The binder covers a mostly helical surface of a bacterial transcriptional regulator of the XRE family. Part of this surface is hydrophobic, formed by leucine, phenylalanine, alanine and similar side chains, and part is rich in aspartate and glutamate. All structures and outcomes here are computed predictions, and none comes from an experiment.

Target sequence: MNAQVQIIERDGQPEYAVVPIETYRRLLALAEDMEDIRAYDRAMAEISRGEDEILPAEVAERFLNGATQPLRIWREYRGLTQQKLADATGVGKSYISQIEAGKKQPTVGVLQALSRALAVDMEDLV

The starting design is a 63-residue minibinder with three helices: MEISEEEFERIVEEAIEEAAERLRSARLVRAYARALREILSRDRDEDTVELLRRLRRRFVALR

Predicted complex (target, then binder):
Amino acid sequence: MNAQVQIIERDGQPEYAVVPIETYRRLLALAEDMEDIRAYDRAMAEISRGEDEILPAEVAERFLNGATQPLRIWREYRGLTQQKLADATGVGKSYISQIEAGKKQPTVGVLQALSRALAVDMEDLV
Amino acid sequence: MEISEEEFERIVEEAIEEAAERLRSARLVRAYARALREILSRDRDEDTVELLRRLRRRFVALR
């Protein structure tokens, strides 16, 4: 790290350092890693305050592999059948089924009702 | 430059499995999933694999 560092001074004070480009890139990457750690700590704090939710690995994998519509993942994770979700929201069971099959896009009003019943943000269902 | 469909899918599966084990926040999982979907809409080549590696480093290194 220090083998090729040159210091440029102004009024007897170090002001700039000249480093090899690969050293500079390593320092930037290290700084980004520190920022990532702080972002993780903020996310965990949001979970503690009820502003975010912790997911089991298997539920997270379902979201990540993209094979299942988010509505179905959240509904099943909350322990609700399509009928129970329909009853809780006033949204038709067949409409919920079509959304989960990817055959229909819900309107904003429907998204709002579903997200309230599932205790998630509307963005979590798209 | 020439990555087989099978090799590409294996790299994607590895990224998903790692993220599922390390990302605990629903918000982080959602953000990762959205970014992954956008990356996977691209050509399945080495440039896309590099985007996947950058995505993994940005989110999973948050541990």

Each variant carries one mutation and is compared with the parent, the best design up to that point.

## Val29 to Asn

Val29, in the binder's second helix, nestles among the target's Leu55, Ala60, Phe63 and Leu64. Changing it to Asn is predicted to diminish binding greatly. The variant has no reliable bound structure, probably because a polar amide loses its water in this hydrophobic pocket and finds no partner there.

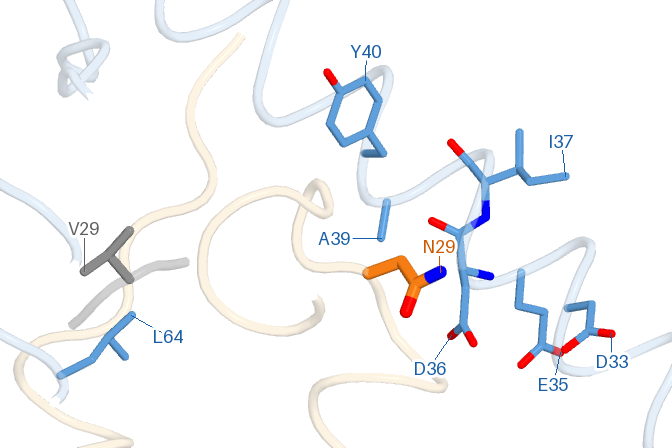
Val29 to Asn, with the variant overlaid on the parent's pose and target Asp36, Tyr40 and Leu64 drawn; old side chains are gray, new ones orange and target residues blue. Throughout, dashed lines are the polar contacts of just the one model drawn; the text follows the consensus of the predictions, so the two can differ.

## Arg24 to Lys

Binder Arg24, in the loop before the second helix, only grazes the target's Tyr40, Met44, Ile47 and Glu53 to Leu55. With Lys here, the design is predicted to bind better and becomes the parent. Lys24 forms a backbone-to-backbone hydrogen bond with target Leu55, and binder Arg63 gains contact with target Tyr40. The charge is unchanged, so the slimmer side chain may simply let the loop settle closer.

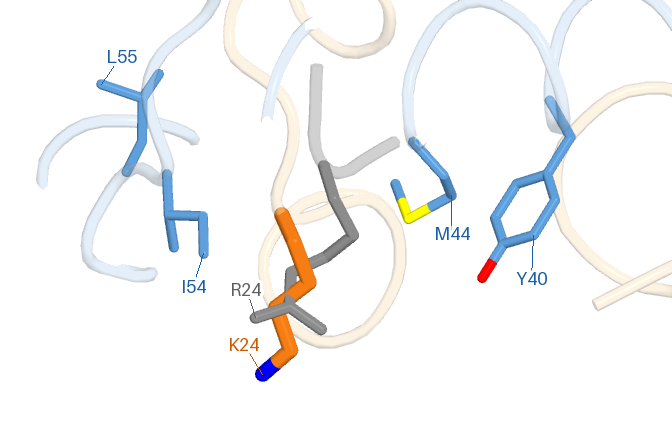
Arg24 to Lys, with target Tyr40, Met44, Ile54 and Leu55.

## Arg27 to His

In the second helix, binder Arg27 forms salt bridges with target Glu46 and Asp121, hydrogen-bonds to the backbone of Glu51, and binds Asp52 through its own backbone. The modelled interaction gets weaker with His. The new residue keeps the Asp52 bond but loses Glu51, and hydrogen bonds replace both salt bridges. A shorter, mostly neutral side chain probably complements these acids less well.

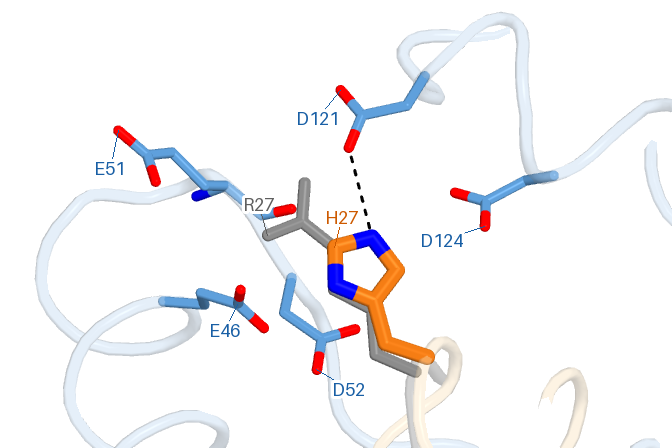
Arg27 to His, with target Glu46, Glu51, Asp52 and Asp121.

## Arg27 to Lys

The same binder arginine, bridging target Glu46 and Asp121, now becomes Lys. This mutation is predicted to be tolerated, with no clear gain, so the parent stays. Lys27 still touches Glu46 and Asp52, and its salt bridges go to Asp121 and Asp124. The acidic cluster apparently offers a positive charge more than one set of partners.

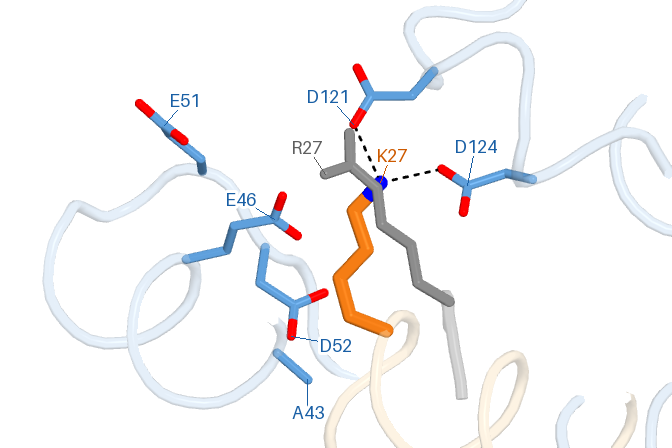
Arg27 to Lys, with target Glu46, Asp52, Asp121 and Asp124.

## Val29 to Asp

Binder Val29, enclosed by target Leu55, Ala60, Phe63 and Leu64, is replaced by Asp. Computed binding goes down steeply, and no trustworthy complex emerges. Burying a carboxylate is costly, and together with the Asn result this suggests that the pocket needs a nonpolar occupant.

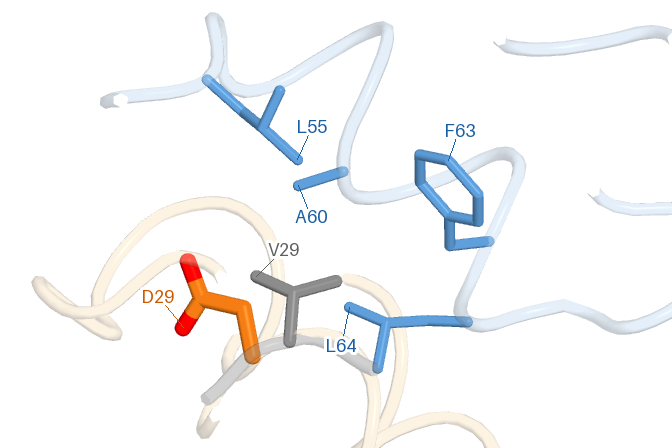
Val29 to Asp, overlaid on the parent's pose, with target Leu55, Ala60, Phe63 and Leu64.

## Ala19 to Gly

Ala19, in the binder's first helix, rests against target Leu64. With Gly, computed binding is about the same, and the parent is kept. Removing the methyl group leaves only a faint contact with Leu64. The loss may matter little because several other binder residues also cover that leucine.

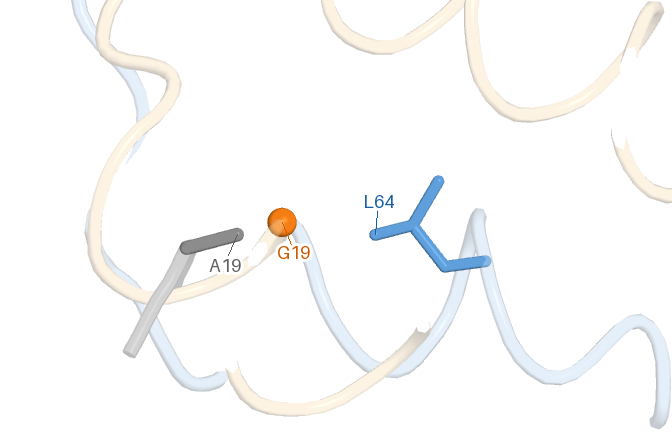
Ala19 to Gly, with target Leu64.

## Arg27 to Met

Met takes the place of binder Arg27, the salt-bridge partner of target Glu46 and Asp121. The variant is predicted to bind far worse. Met27 lies against target Ala43, Glu46 and Asp52, and binder Ser25 gains contact with target Ile47, but the salt bridges are gone. The series points to charge: Lys keeps it, His retains only hydrogen bonding, and the Met side chain offers neither.

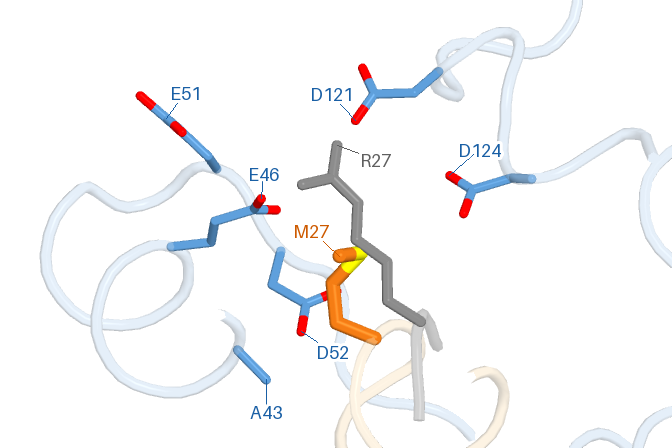
Arg27 to Met, with target Ala43, Glu46, Asp52 and Asp121.

## Ile16 to Leu

Binder Ile16, in the first helix, touches target Glu61, Leu64 and Asn65. Swapping it for its isomer Leu is predicted to be highly damaging. Leu16 reaches only Leu64, and binder Ala20 loses contact with target Ala60. The two side chains are similarly hydrophobic, so the likely cause is shape: moving the branch point may disturb how the helix sits.

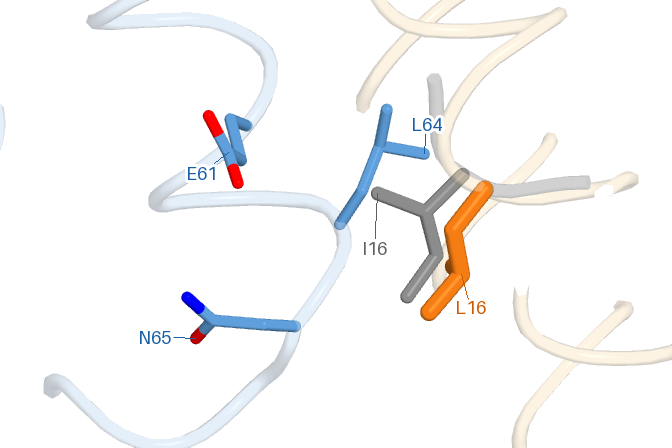
Ile16 to Leu, with target Glu61, Leu64 and Asn65.

## Arg57 to Asp

Arg57, in the binder's third helix, has no lasting contact with the target. Mutating it to Asp is predicted to diminish binding. Asp57 makes no steady contact either, while binder Lys24 gains target Ile54 and binder Arg63 loses target Tyr40. These shifts do not clearly explain the result, though reversing a charge could weaken long-range attraction to an acidic target.

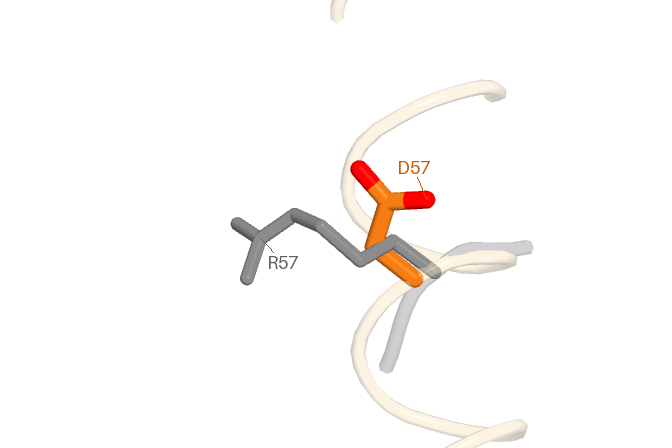
Arg57 to Asp, with the parent overlaid on the variant's pose and no target residue near enough to draw.

## Leu62 to Pro

Near the end of the third helix, binder Leu62 just brushes target Asp36. Pro leaves the modelled interaction essentially unchanged and is not carried forward. Pro62 has no steady target contact. Binder Arg63 again loses target Tyr40, while binder Lys24 gains target Ile54 and binder Arg34 hydrogen-bonds to the backbone of target Glu123. Proline disrupts helices, but so near the chain's end there is probably little to disrupt.

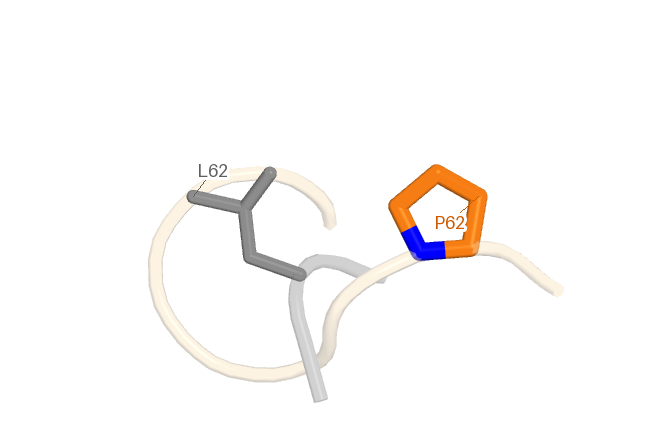
Leu62 to Pro, with the parent overlaid on the variant's pose and no target residue within drawing range.

## Ala20 to Ile

Binder Ala20, in the first helix, sits against target Ala60 and Glu61. With Ile, the design is predicted to bind much worse, and its placement on the target becomes uncertain. The helices probably approach too closely here to admit a bulky, branched side chain.

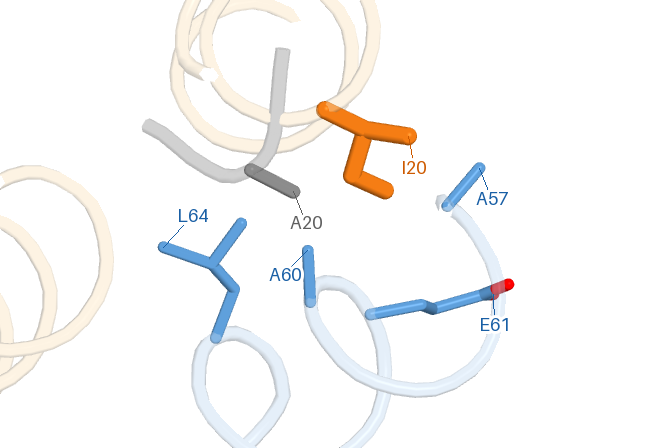
Ala20 to Ile, with target Ala57, Ala60, Glu61 and Leu64.

## Arg58 to Lys

Binder Arg58, in the third helix, makes only glancing contact with target Asp36. Computed binding goes down when it becomes Lys. Lys58 actually lies more firmly against Asp36, although binder Arg63 loses target Tyr40. That loss also occurs in the tolerated Pro62 variant, so the contacts give no clear explanation.

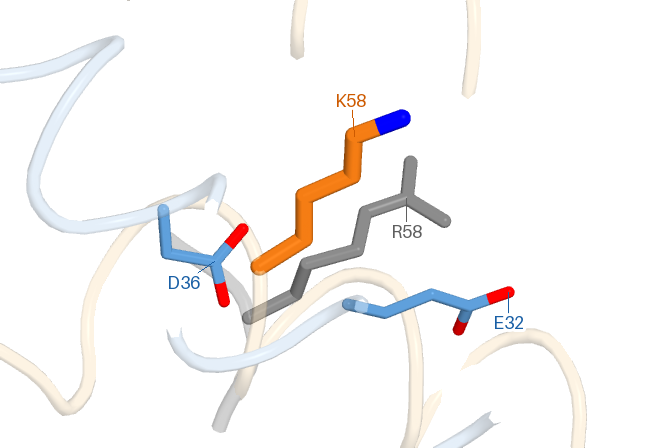
Arg58 to Lys, with target Glu32 and Asp36.

## Tyr32 to Phe

Binder Tyr32, in the second helix, leans on target Leu64. Changing it to Phe, which removes only the hydroxyl, makes the modelled interaction weaker. The ring still meets Leu64, but binder Val29 loses contact with target Phe63. The hydroxyl has no evident partner on the target, so its effect may be indirect, through the seating of the helix.

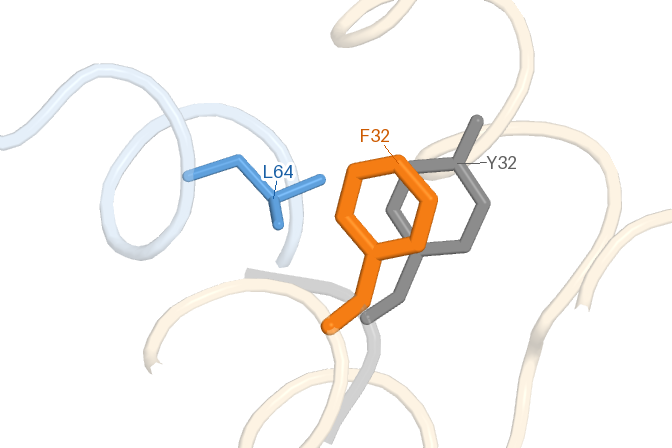
Tyr32 to Phe, with target Leu64.

## Leu51 to Arg

Leu51, in the binder's third helix, makes no consistent contact with the target. Arg here is predicted to boost binding greatly, and this variant becomes the parent. Arg51 lies along target Glu32 and forms salt bridges with both Glu32 and Asp36. Its length and charge seem to engage acids that leucine could not.

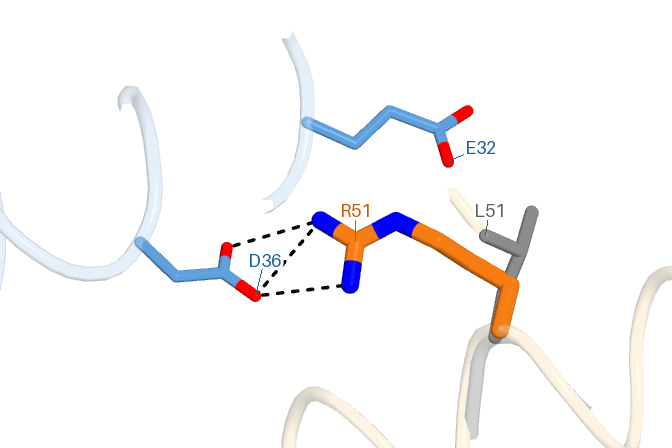
Leu51 to Arg, with the parent overlaid on the variant's pose and target Glu32 and Asp36 drawn.

## Arg30 to Leu

Binder Arg30, in the second helix, forms salt bridges with target Glu123 and Asp124 and also lies near the target's positive Arg42. Replacing it with Leu is predicted to be advantageous, and the mutation is carried forward. Leu30 contacts target Phe63 and Asp124. Added hydrophobic contact and relief from charge repulsion apparently outweigh the lost salt bridges.

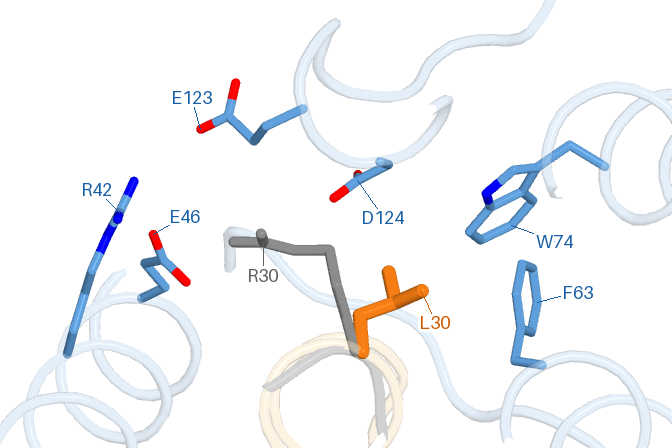
Arg30 to Leu, with target Arg42, Phe63, Glu123 and Asp124.

## Arg51 to Tyr

Binder Arg51, paired with target Glu32 and Asp36, is changed to Tyr. The modelled interaction gets much weaker. Tyr51 finds no stable contact, and binder Arg27, Arg54 and Phe59 lose contact with target Glu51, Ala29 and Ala39, respectively. Neither Leu nor Tyr engages the acids, which suggests that positive charge matters here more than bulk.

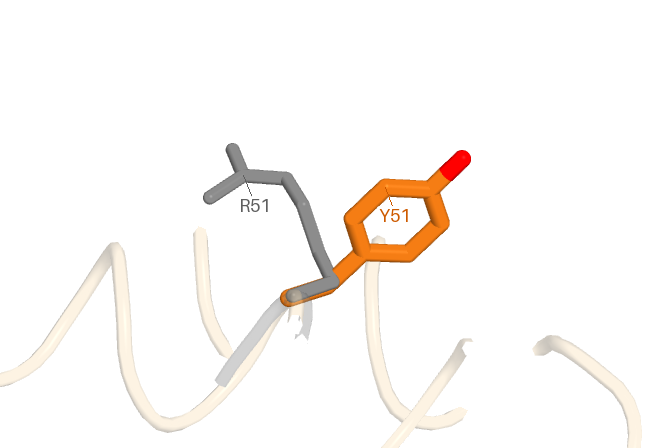
Arg51 to Tyr, with the parent overlaid on the variant's pose and no target residue close enough to show.

## What the target wants

The best design combines Arg24 to Lys, Leu51 to Arg and Arg30 to Leu. It is predicted to bind far better than the starting design, with a confidently modelled interface.

Final sequence: MEISEEEFERIVEEAIEEAAERLKSARLVLAYARALREILSRDRDEDTVERLRRLRRRFVALR

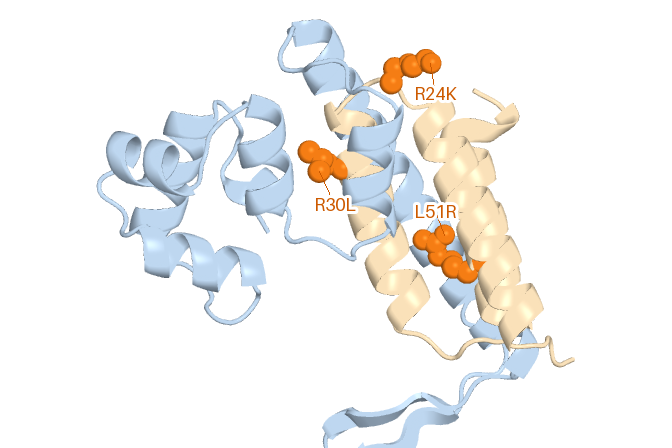
The final complex, with the target pale blue, the binder pale orange and the side chains changed from the start as orange spheres.

On the hydrophobic patch around target Leu55, Ala60, Phe63 and Leu64, the predictions favor closely fitted binder side chains: nonpolar Val29, beta-branched Ile16, small Ala20 and Tyr32 with its hydroxyl. They also prefer Leu to Arg at binder position 30, beside target Phe63, and Lys to Arg at 24, where the loop pairs with the target's backbone.

At the acidic patches, the predictions favor long, positive side chains: Arg or Lys at binder position 27, facing target Glu46, Asp121 and Asp124, and Arg at 51, facing Glu32 and Asp36. Binder Arg57 and Arg58 are also worth keeping, for less clear reasons, while positions 19 and 62 allow some freedom. The changes they disfavor include polar groups at 29, bulk at 20, uncharged residues at 27 or 51, and an acid at 57.